An arginine on a helix of the target, a RusA family endodeoxyribonuclease, sits where both chains of the starting antibody Fv meet it. Beyond it, the helix runs into a short loop.

The target sequence: MSYSLKLELKNNPVPYKRTTQRAKFVCKDYLKYLDFKKLLQIEFRKQNGISPNQAFDSKKQYEFSLKIGFNNKKHGDADNIVKAVLDALFENDKNVLKGKYEIVAFKKAFLDLEISQYDFKEGLSYEQ

The starting antibody: VH: EVQLVESGGGLVQPGGSLRLSCAASGFTISNSIIHWVRQAPGKGLEWVARINVGSGITNYADSVKGRFTISADTSKNTAYLQMNSLRAEDTAVYYCARDRSDKGPDGLGYWGQGTLVTVSS VL: DIQMTQSPSSLSASVGDRVTITCRASQDIEKYLAWYQQKPGKAPKLLIYSASSLQSGVPSRFSGSGSGTDFTLTISSLQPEDFATYYCQQHYNAPYTFGQGTKVEIK

Predicted structure:
């Protein structure tokens, strides 16, 4: 079972932003992050037909492949963009056991994500 | 102008098969999300299936899962609903519809006029 | 599956009346709700998407509100051409279920 998310973006993907309780209502960068997180959830649901909560079982493990495009040099680090994507789609990212990402363009802002159930090798399992 | 035209409806016996077509014009289905919705005579609307044509991802109502297959042929700009193991309760007008997906949030913004499928002995 | 319950199942109203139709979801669907109008022998027509956004070409007398589980379609001044059956539909998770419909009759 696999899911995908393909987005062509007007602006570069937004990196993960950590904030305090107070700053979450007034910090411009945190609000941009929340808007991007919501966009990811909306588009995931639209493209796959179900919300991330319905798609991803807390008792199963997942792997991902993410291709990232930027349309200018003012962009966040790719690992923080990966964190933003996973935070949007998973309640708990410890269900994601394997992943790869790469920056593939500097002319166009986009994300190309594939998520699939992680194929267990013999004898590998979590006890939860 | 965006148009969707269904065809392929008719009378079929229980256990039979039928393939519906949804020919699109005024847009290219390759980046579209296409749905089938049915309405039994005198009854309400029932969602049947969708396809994200770009990704190939499909979803089905439980009542048709395993019997119906939604597909698309981008070279013909046409979506299809293959209906197998038909039952009397599948009797309905079948609409194809386009999701609003390329202009905003969800909603079935464009509908065909429907094609009647009658499953009867 | 998410069940959608419309109320009332039918109503009678006069031209110029304010008409309100409600739709309740069996679980939180955020704002992923659409409203449709269907006239006899015709395909449904999208009126409202995302709970409150008016589809292009739809008269401004139609409006939608709500989020979560409770949603409302309002016709501020009923016109003769508004005589139809109205459906809500959730687009949160497949299967994308419809409400049972509300038939609006004039008189």
């Amino acid at each position: 079972m696999s899911y995908s998310l393909k987005l062509e973006l007007k602006n570069n993907p937004v990196p993960y932003k950590r904030t305090t309780q107070r700053a979450k209502f007034v910090c411009k960068d945190y609000l941009k992050y929340l808007d991007f997180k919501k966009l990811l959830q909306i588009e995931f649901r639209k493209q796959n037909g179900i919300s991330p909560n319905q798609a991803f079982d807390s008792k199963k493990q997942y792997e991902f492949s993410l291709k990232i495009g930027f349309n200018n040099k003012k962009h966040g680090d790719a690992d923080n963009i990966v964190k933003a994507v996973l935070d949007a789609l998973f309640e708990n990212d410890k269900n994601v056991l394997k992943g790869k990402y790469e920056i593939v363009a500097f002319k166009k802002a986009f994300l190309d994500l594939e998520i699939s159930q992680y194929d267990f090798k013999e004898g590998l399992s979590y006890e939860q | 102008e965006v148009q969707l035209v269904e065809s392929g409806g008719g009378l079929v016996q229980p256990g039979g098969s039928l393939r519906l077509s949804c020919a699109a014009s005024g847009f290219t289905i390759s980046n579209s999300i296409i749905h089938w919705v049915r309405q039994a005579p005198g009854k309400g609307l029932e969602w049947v299936a969708r396809i994200n044509v770009g990704s190939g991802i499909t979803n089905y109502a439980d009542s048709v899962k395993g019997r119906f297959t939604i597909s698309a042929d981008t070279s013909k700009n046409t979506a299809y609903l293959q209906m197998n193991s038909l039952r009397a309760e599948d009797t309905a007008v079948y609409y194809c519809a386009r999701d609003r997906s390329d202009k905003g949030p969800d909603g079935l913004g464009y509908w065909g006029q429907g094609t009647l499928v009658t499953v009867s002995s | 599956d998410i069940q959608m319950t419309q109320s009332p199942s039918s109503l009678s109203a006069s031209v110029g009346d304010r008409v309100t139709i409600t739709c309740r979801a069996s679980q939180d669907i955020e704002k992923y709700l659409a409203w449709y109008q269907q006239k006899p022998g015709k395909a449904p027509k999208l009126l409202i998407y995302s709970a409150s956004s008016l589809q292009s070409g739809v008269p401004s007398r139609f409006s939608g509100s709500g989020s979560g589980t409770d949603f409302t379609l309002t016709i501020s001044s009923l016109q003769p051409e508004d005589f139809a059956t109205y459906y809500c539909q959730q687009h949160y998770n497949a299967p994308y279920t419809f409400g049972q419909g509300t038939k609006v009759e004039i008189k």

HC and LC mark the antibody's heavy and light chains, each numbered sequentially. All structures and outcomes here come from comparing computer predictions, and none is measured.

## Candidate 1: HC position 52

Is N to S at HC position 52 predicted to bind better, worse or the same as the starting design? Far worse. The asparagine hydrogen-bonds to the backbone of target Q47, while the variant cannot be placed reliably. Serine may be too short to reach.

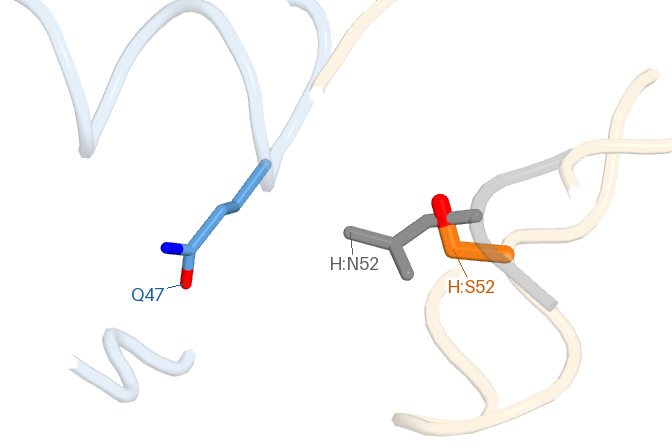
N (gray) to S (orange) at HC position 52, with target Q47 in blue. Here and below, any dashes link polar atoms that lie close in one sampled model; the text counts only contacts that most of the models share.

## Candidate 2: LC position 93

Is N to T at LC position 93 likely to harm binding? No, it likely helps, and becomes the running best. Threonine keeps asparagine's packing against target I50 and Q54 and its bond to the S51 backbone, giving up the bond to that side chain.

Elsewhere, HC P105 gains a hydrogen bond to target R45, and LC Y92 to target N53, perhaps explaining the improvement. HC N52 loses its bond to target Q47, so that bond alone cannot explain candidate 1.

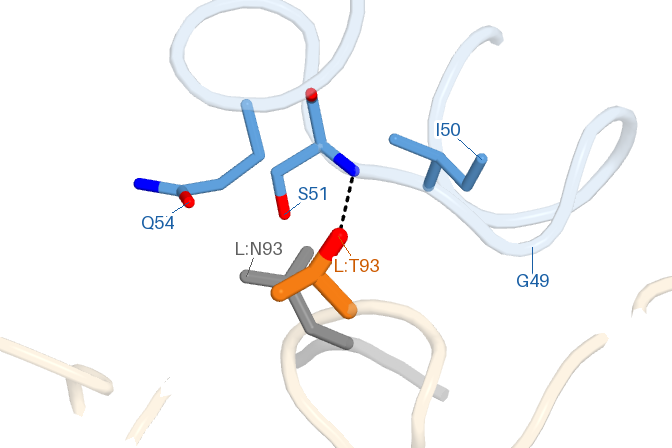
N to T at LC position 93, beside target I50, S51 and Q54.

## Candidate 3: neighbors in CDR-H3

Do K to R at HC position 103 and G to D at 104 weaken predicted binding? No, they strengthen it, and both are kept. Position 103 still only grazes the target. Where glycine brushed target K46, aspartate rests against I42 and forms a salt bridge with R45. HC R50, N52 and S55 also gain bonds to target backbone. Charge pairing plausibly helps, but neither substitution is tested alone.

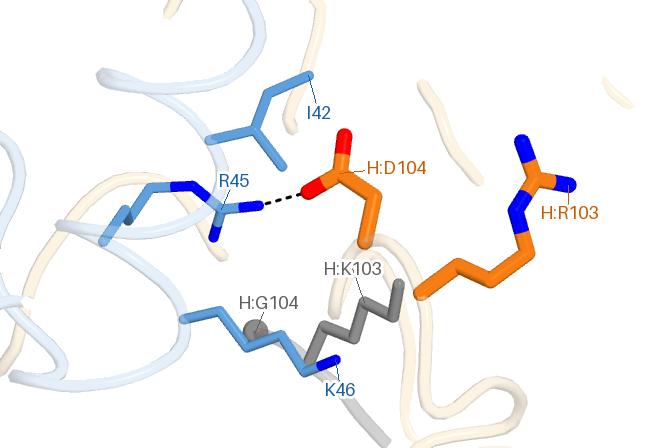
K to R at HC position 103 and G to D at 104 near target I42, R45 and K46, with the old binder overlaid on the new pose.

## Candidate 4: both chains

How does predicted binding fare with R to Q at HC position 50, D to Q at HC 102, Y to M at LC 32 and A to G at LC 94? Far worse, with no dependable pose. The original HC residues hydrogen-bond to target K46, the tyrosine lies against target R45, and the alanine backbone bonds to target G49. Any of these could matter.

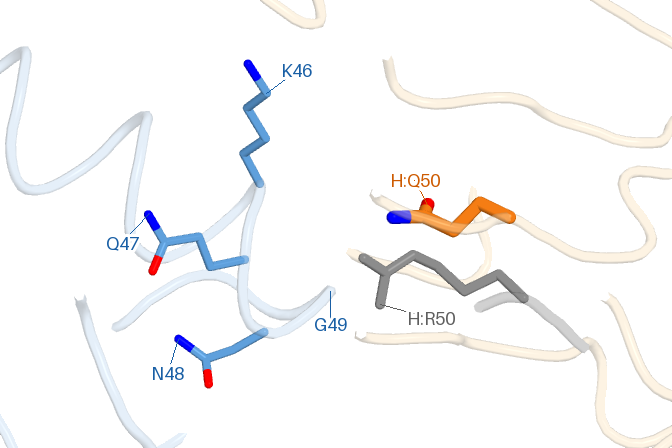
R to Q at HC position 50, beside target K46 through G49.

## Candidate 5: CDR-H3 and CDR-L3

Are P to L at HC position 105 and H to D at LC 91 likely to hurt? Yes, they are likely harmful. Both positions keep their backbone bonds to target R45, and aspartate adds a salt bridge to it. However, leucine loses proline's packing on target K46, and HC N52 and S55 lose their bonds to target backbone. The new charge pair apparently cannot compensate.

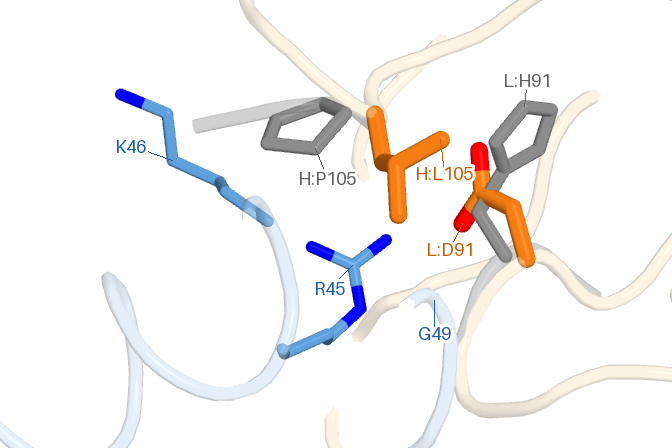
P to L at HC position 105 and H to D at LC 91, near target R45, K46 and G49.

## Candidate 6: HC position 50 and CDR-L3

Is binding expected to weaken with R to N at HC position 50, plus Y to E at LC 92, A to N at LC 94 and Y to N at LC 96? Yes, greatly. The original residues hydrogen-bond to target K46, G49, S51 and N53. Removing the tyrosine rings may cost packing along the target loop, but no trustworthy complex emerges to show this.

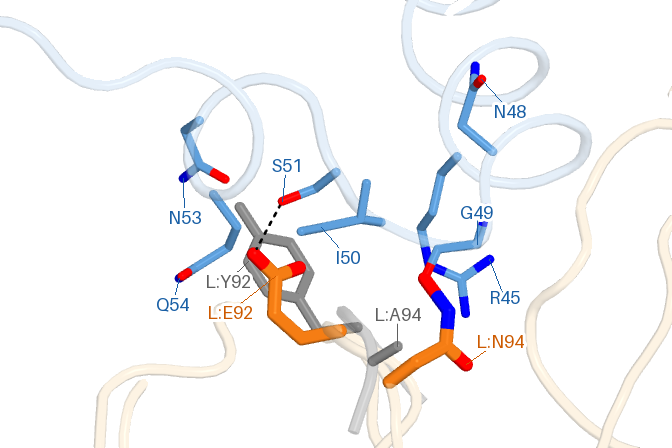
Y to E at LC position 92 and A to N at 94, near target G49, S51 and N53.

## Candidate 7: HC position 32

Is S to A at HC position 32 predicted to be better, worse or the same? About the same, and it is not kept. Neither residue makes steady contact with the target, so the hydroxyl seems dispensable.

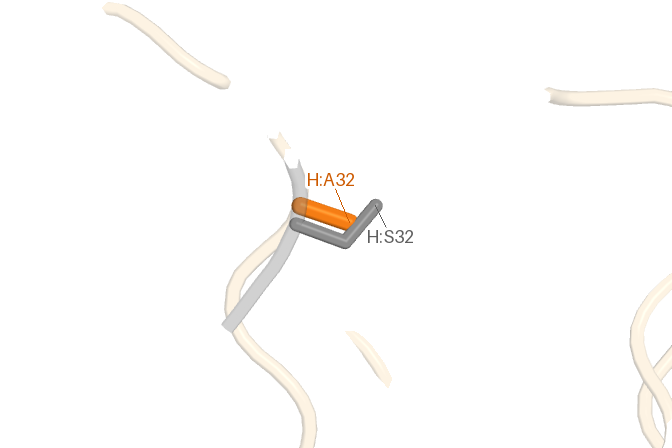
S to A at HC position 32, with no target residue close enough to draw.

## Candidate 8: CDR-H3 and the light chain

Is harm likely from D to M at HC position 102, D to L at HC 104, Q to R at LC 27 and Y to F at LC 92? Yes, severe harm is likely, and the binding mode becomes uncertain. The substitutions replace the acid paired with target R45, the amide bonded to Q54 and the hydroxyl that presumably reaches N53. Lost polar pairing is a possible cause.

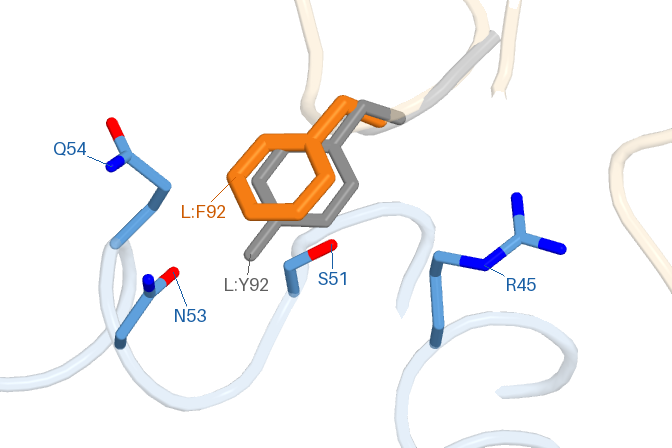
Y to F at LC position 92, overlaid on the earlier pose near target R45, S51 and N53.

## Candidate 9: HC position 50 and LC position 92

Do R to I at HC position 50 and Y to R at LC 92 make a weaker predicted binder? Yes, much weaker, with no convincing placement. Isoleucine cannot reproduce arginine's hydrogen bond to the target K46 backbone. The new arginine replaces a ring lying against target S51 and might repel target R45.

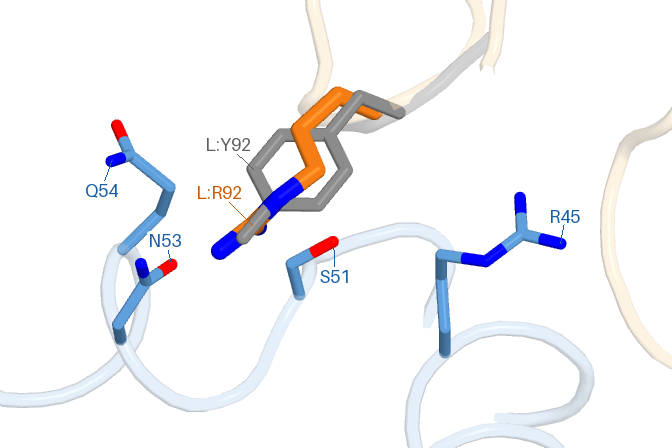
Y to R at LC position 92, overlaid on the earlier pose near target R45, S51 and N53.

## Candidate 10: HC arginines and CDR-L3

How do R to K at HC position 50, R to D at HC 103, Y to S at LC 92 and T to N at LC 93 compare with the running best? Predicted binding is far worse, and the pose is unresolved. Lysine keeps the charge but may not mimic arginine at the target K46 backbone, while serine offers target S51 less packing surface. The effects cannot be separated.

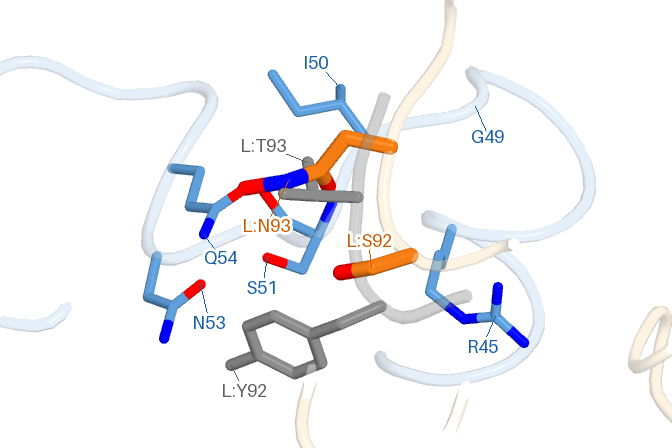
Y to S at LC position 92 and T to N at 93, near target S51, N53 and Q54.

## Candidate 11: alanines and asparagines

Are S to A at HC position 32, S to N at HC 55, D to A at HC 102 and H to N at LC 91 likely to be harmful? No, they are likely beneficial, and all join the running best. HC N55 keeps the bond to the target Q47 backbone, and LC N91 keeps its backbone bond to target R45. HC A102 now merely brushes target K46, where aspartate had a backbone bond.

HC N52 switches from the backbone of target K46 to that of Q47, LC Y92 gains a backbone bond to target R45, and LC T93 settles against target I50. HC D104 loses its packing and salt bridge. The gain may reflect an overall adjustment in fit.

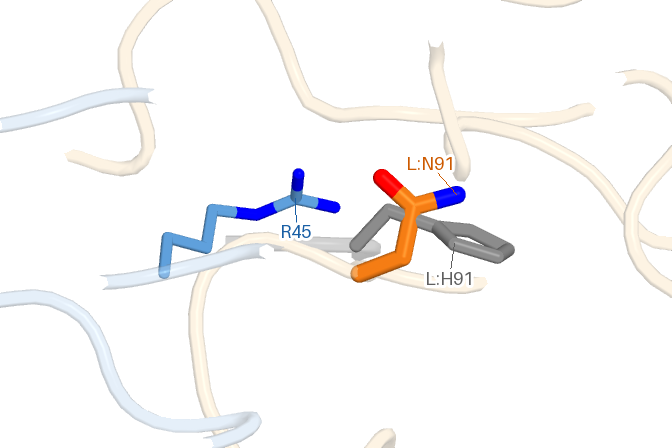
H to N at LC position 91, beside target R45.

## Candidate 12: LC positions 32 and 93

Do Y to W at LC position 32 and T to I at 93 weaken modelled binding? Yes, sharply. The larger ring meets target K46 instead of R45. Isoleucine, lacking threonine's hydroxyl, leaves target I50, S51 and Q54 for R45. New contacts form, but HC P105 and LC N91 lose their bonds to target R45, and LC E30 its salt bridge to target K38. The interface appears to slip.

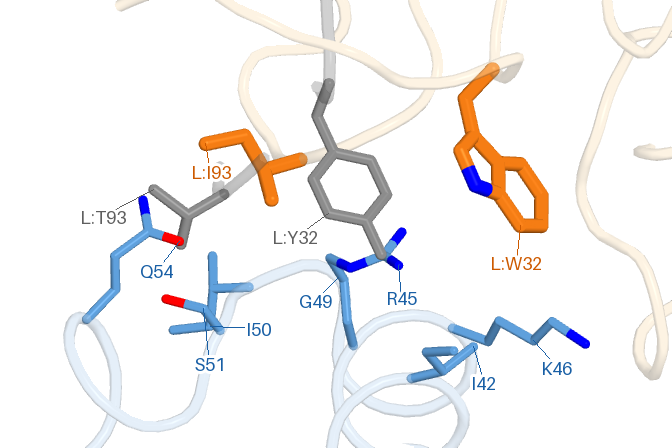
Y to W at LC position 32 and T to I at 93, near target R45, K46 and S51.

## Candidate 13: CDR-H2 and the light chain

Is predicted binding better, worse or unchanged with R to L at HC position 50, N to T at HC 59, Q to Y at LC 27 and Y to T at LC 92? Far worse. The original side chains hydrogen-bond to target K46, N48, Q54 and N53, respectively. Without a credible new pose, the cause remains open.

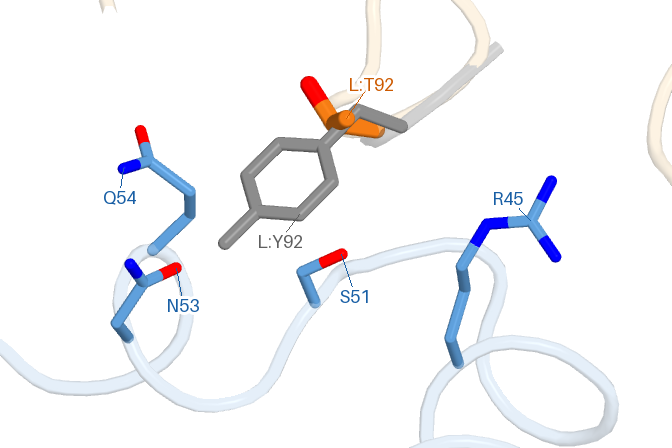
Y to T at LC position 92, overlaid on the earlier pose near target R45, S51 and N53.

## Candidate 14: the heavy chain and CDR-L3

Are I to L at HC position 29, A to D at HC 102, Y to F at LC 92 and T to Y at LC 93 likely to impair binding? Yes, likely by a lot. Neither new HC residue steadily contacts the target. LC F92 stays with target R45 but loses S51 and N53, while LC Y93 keeps target Q54 but loses I50 and S51. A looser hold on this stretch probably contributes.

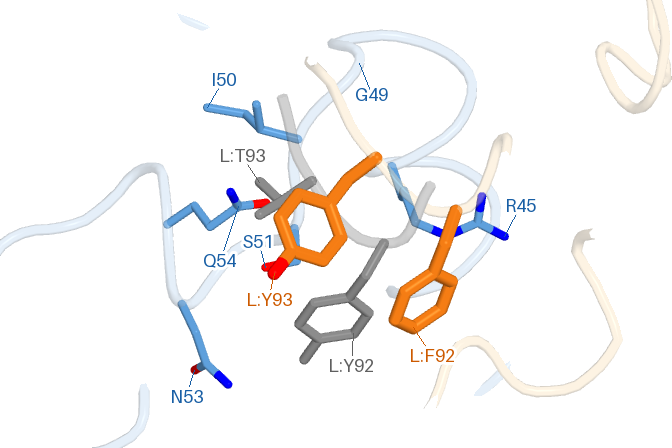
Y to F at LC position 92 and T to Y at 93, near target R45, S51, N53 and Q54.

## What this target wants

Candidate 11, which also carries the substitutions of candidates 2 and 3, is best overall. It has a confidently modelled interface and is predicted to bind far better than the start.

Its sequence: VH: EVQLVESGGGLVQPGGSLRLSCAASGFTISNAIIHWVRQAPGKGLEWVARINVGNGITNYADSVKGRFTISADTSKNTAYLQMNSLRAEDTAVYYCARDRSARDPDGLGYWGQGTLVTVSS VL: DIQMTQSPSSLSASVGDRVTITCRASQDIEKYLAWYQQKPGKAPKLLIYSASSLQSGVPSRFSGSGSGTDFTLTISSLQPEDFATYYCQQNYTAPYTFGQGTKVEIK

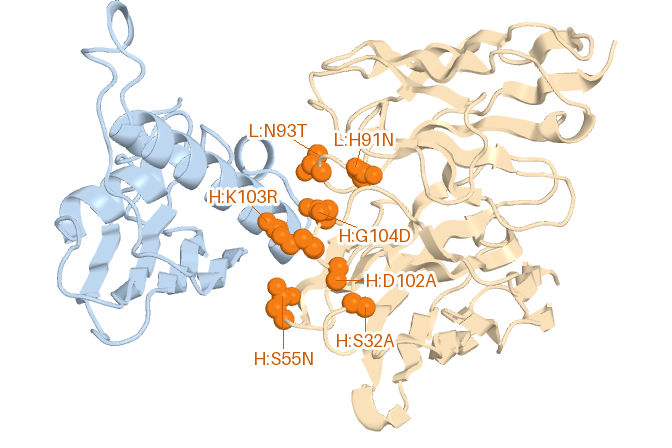
The final complex, with the target pale blue, the binder pale orange and changed side chains as orange spheres.

The predictions favor polar side chains that reach the target backbone from K46 to S51: arginine at HC 50, asparagines at HC 52, 55 and 59, tyrosine at LC 96 and threonine at LC 93. Only HC N52 and LC T93 have support from single substitutions. Around target R45, they favor packing from LC Y32 and backbone bonds from HC P105, LC N91 and LC Y92, whose side chain also reaches target N53. A salt bridge to R45 appears optional.

They disfavor serine at HC 52 and, less certainly, bulky residues at LC 93. Every candidate replacing HC R50 or LC Y92 fares far worse, though always alongside other substitutions, so keeping both is the cautious choice.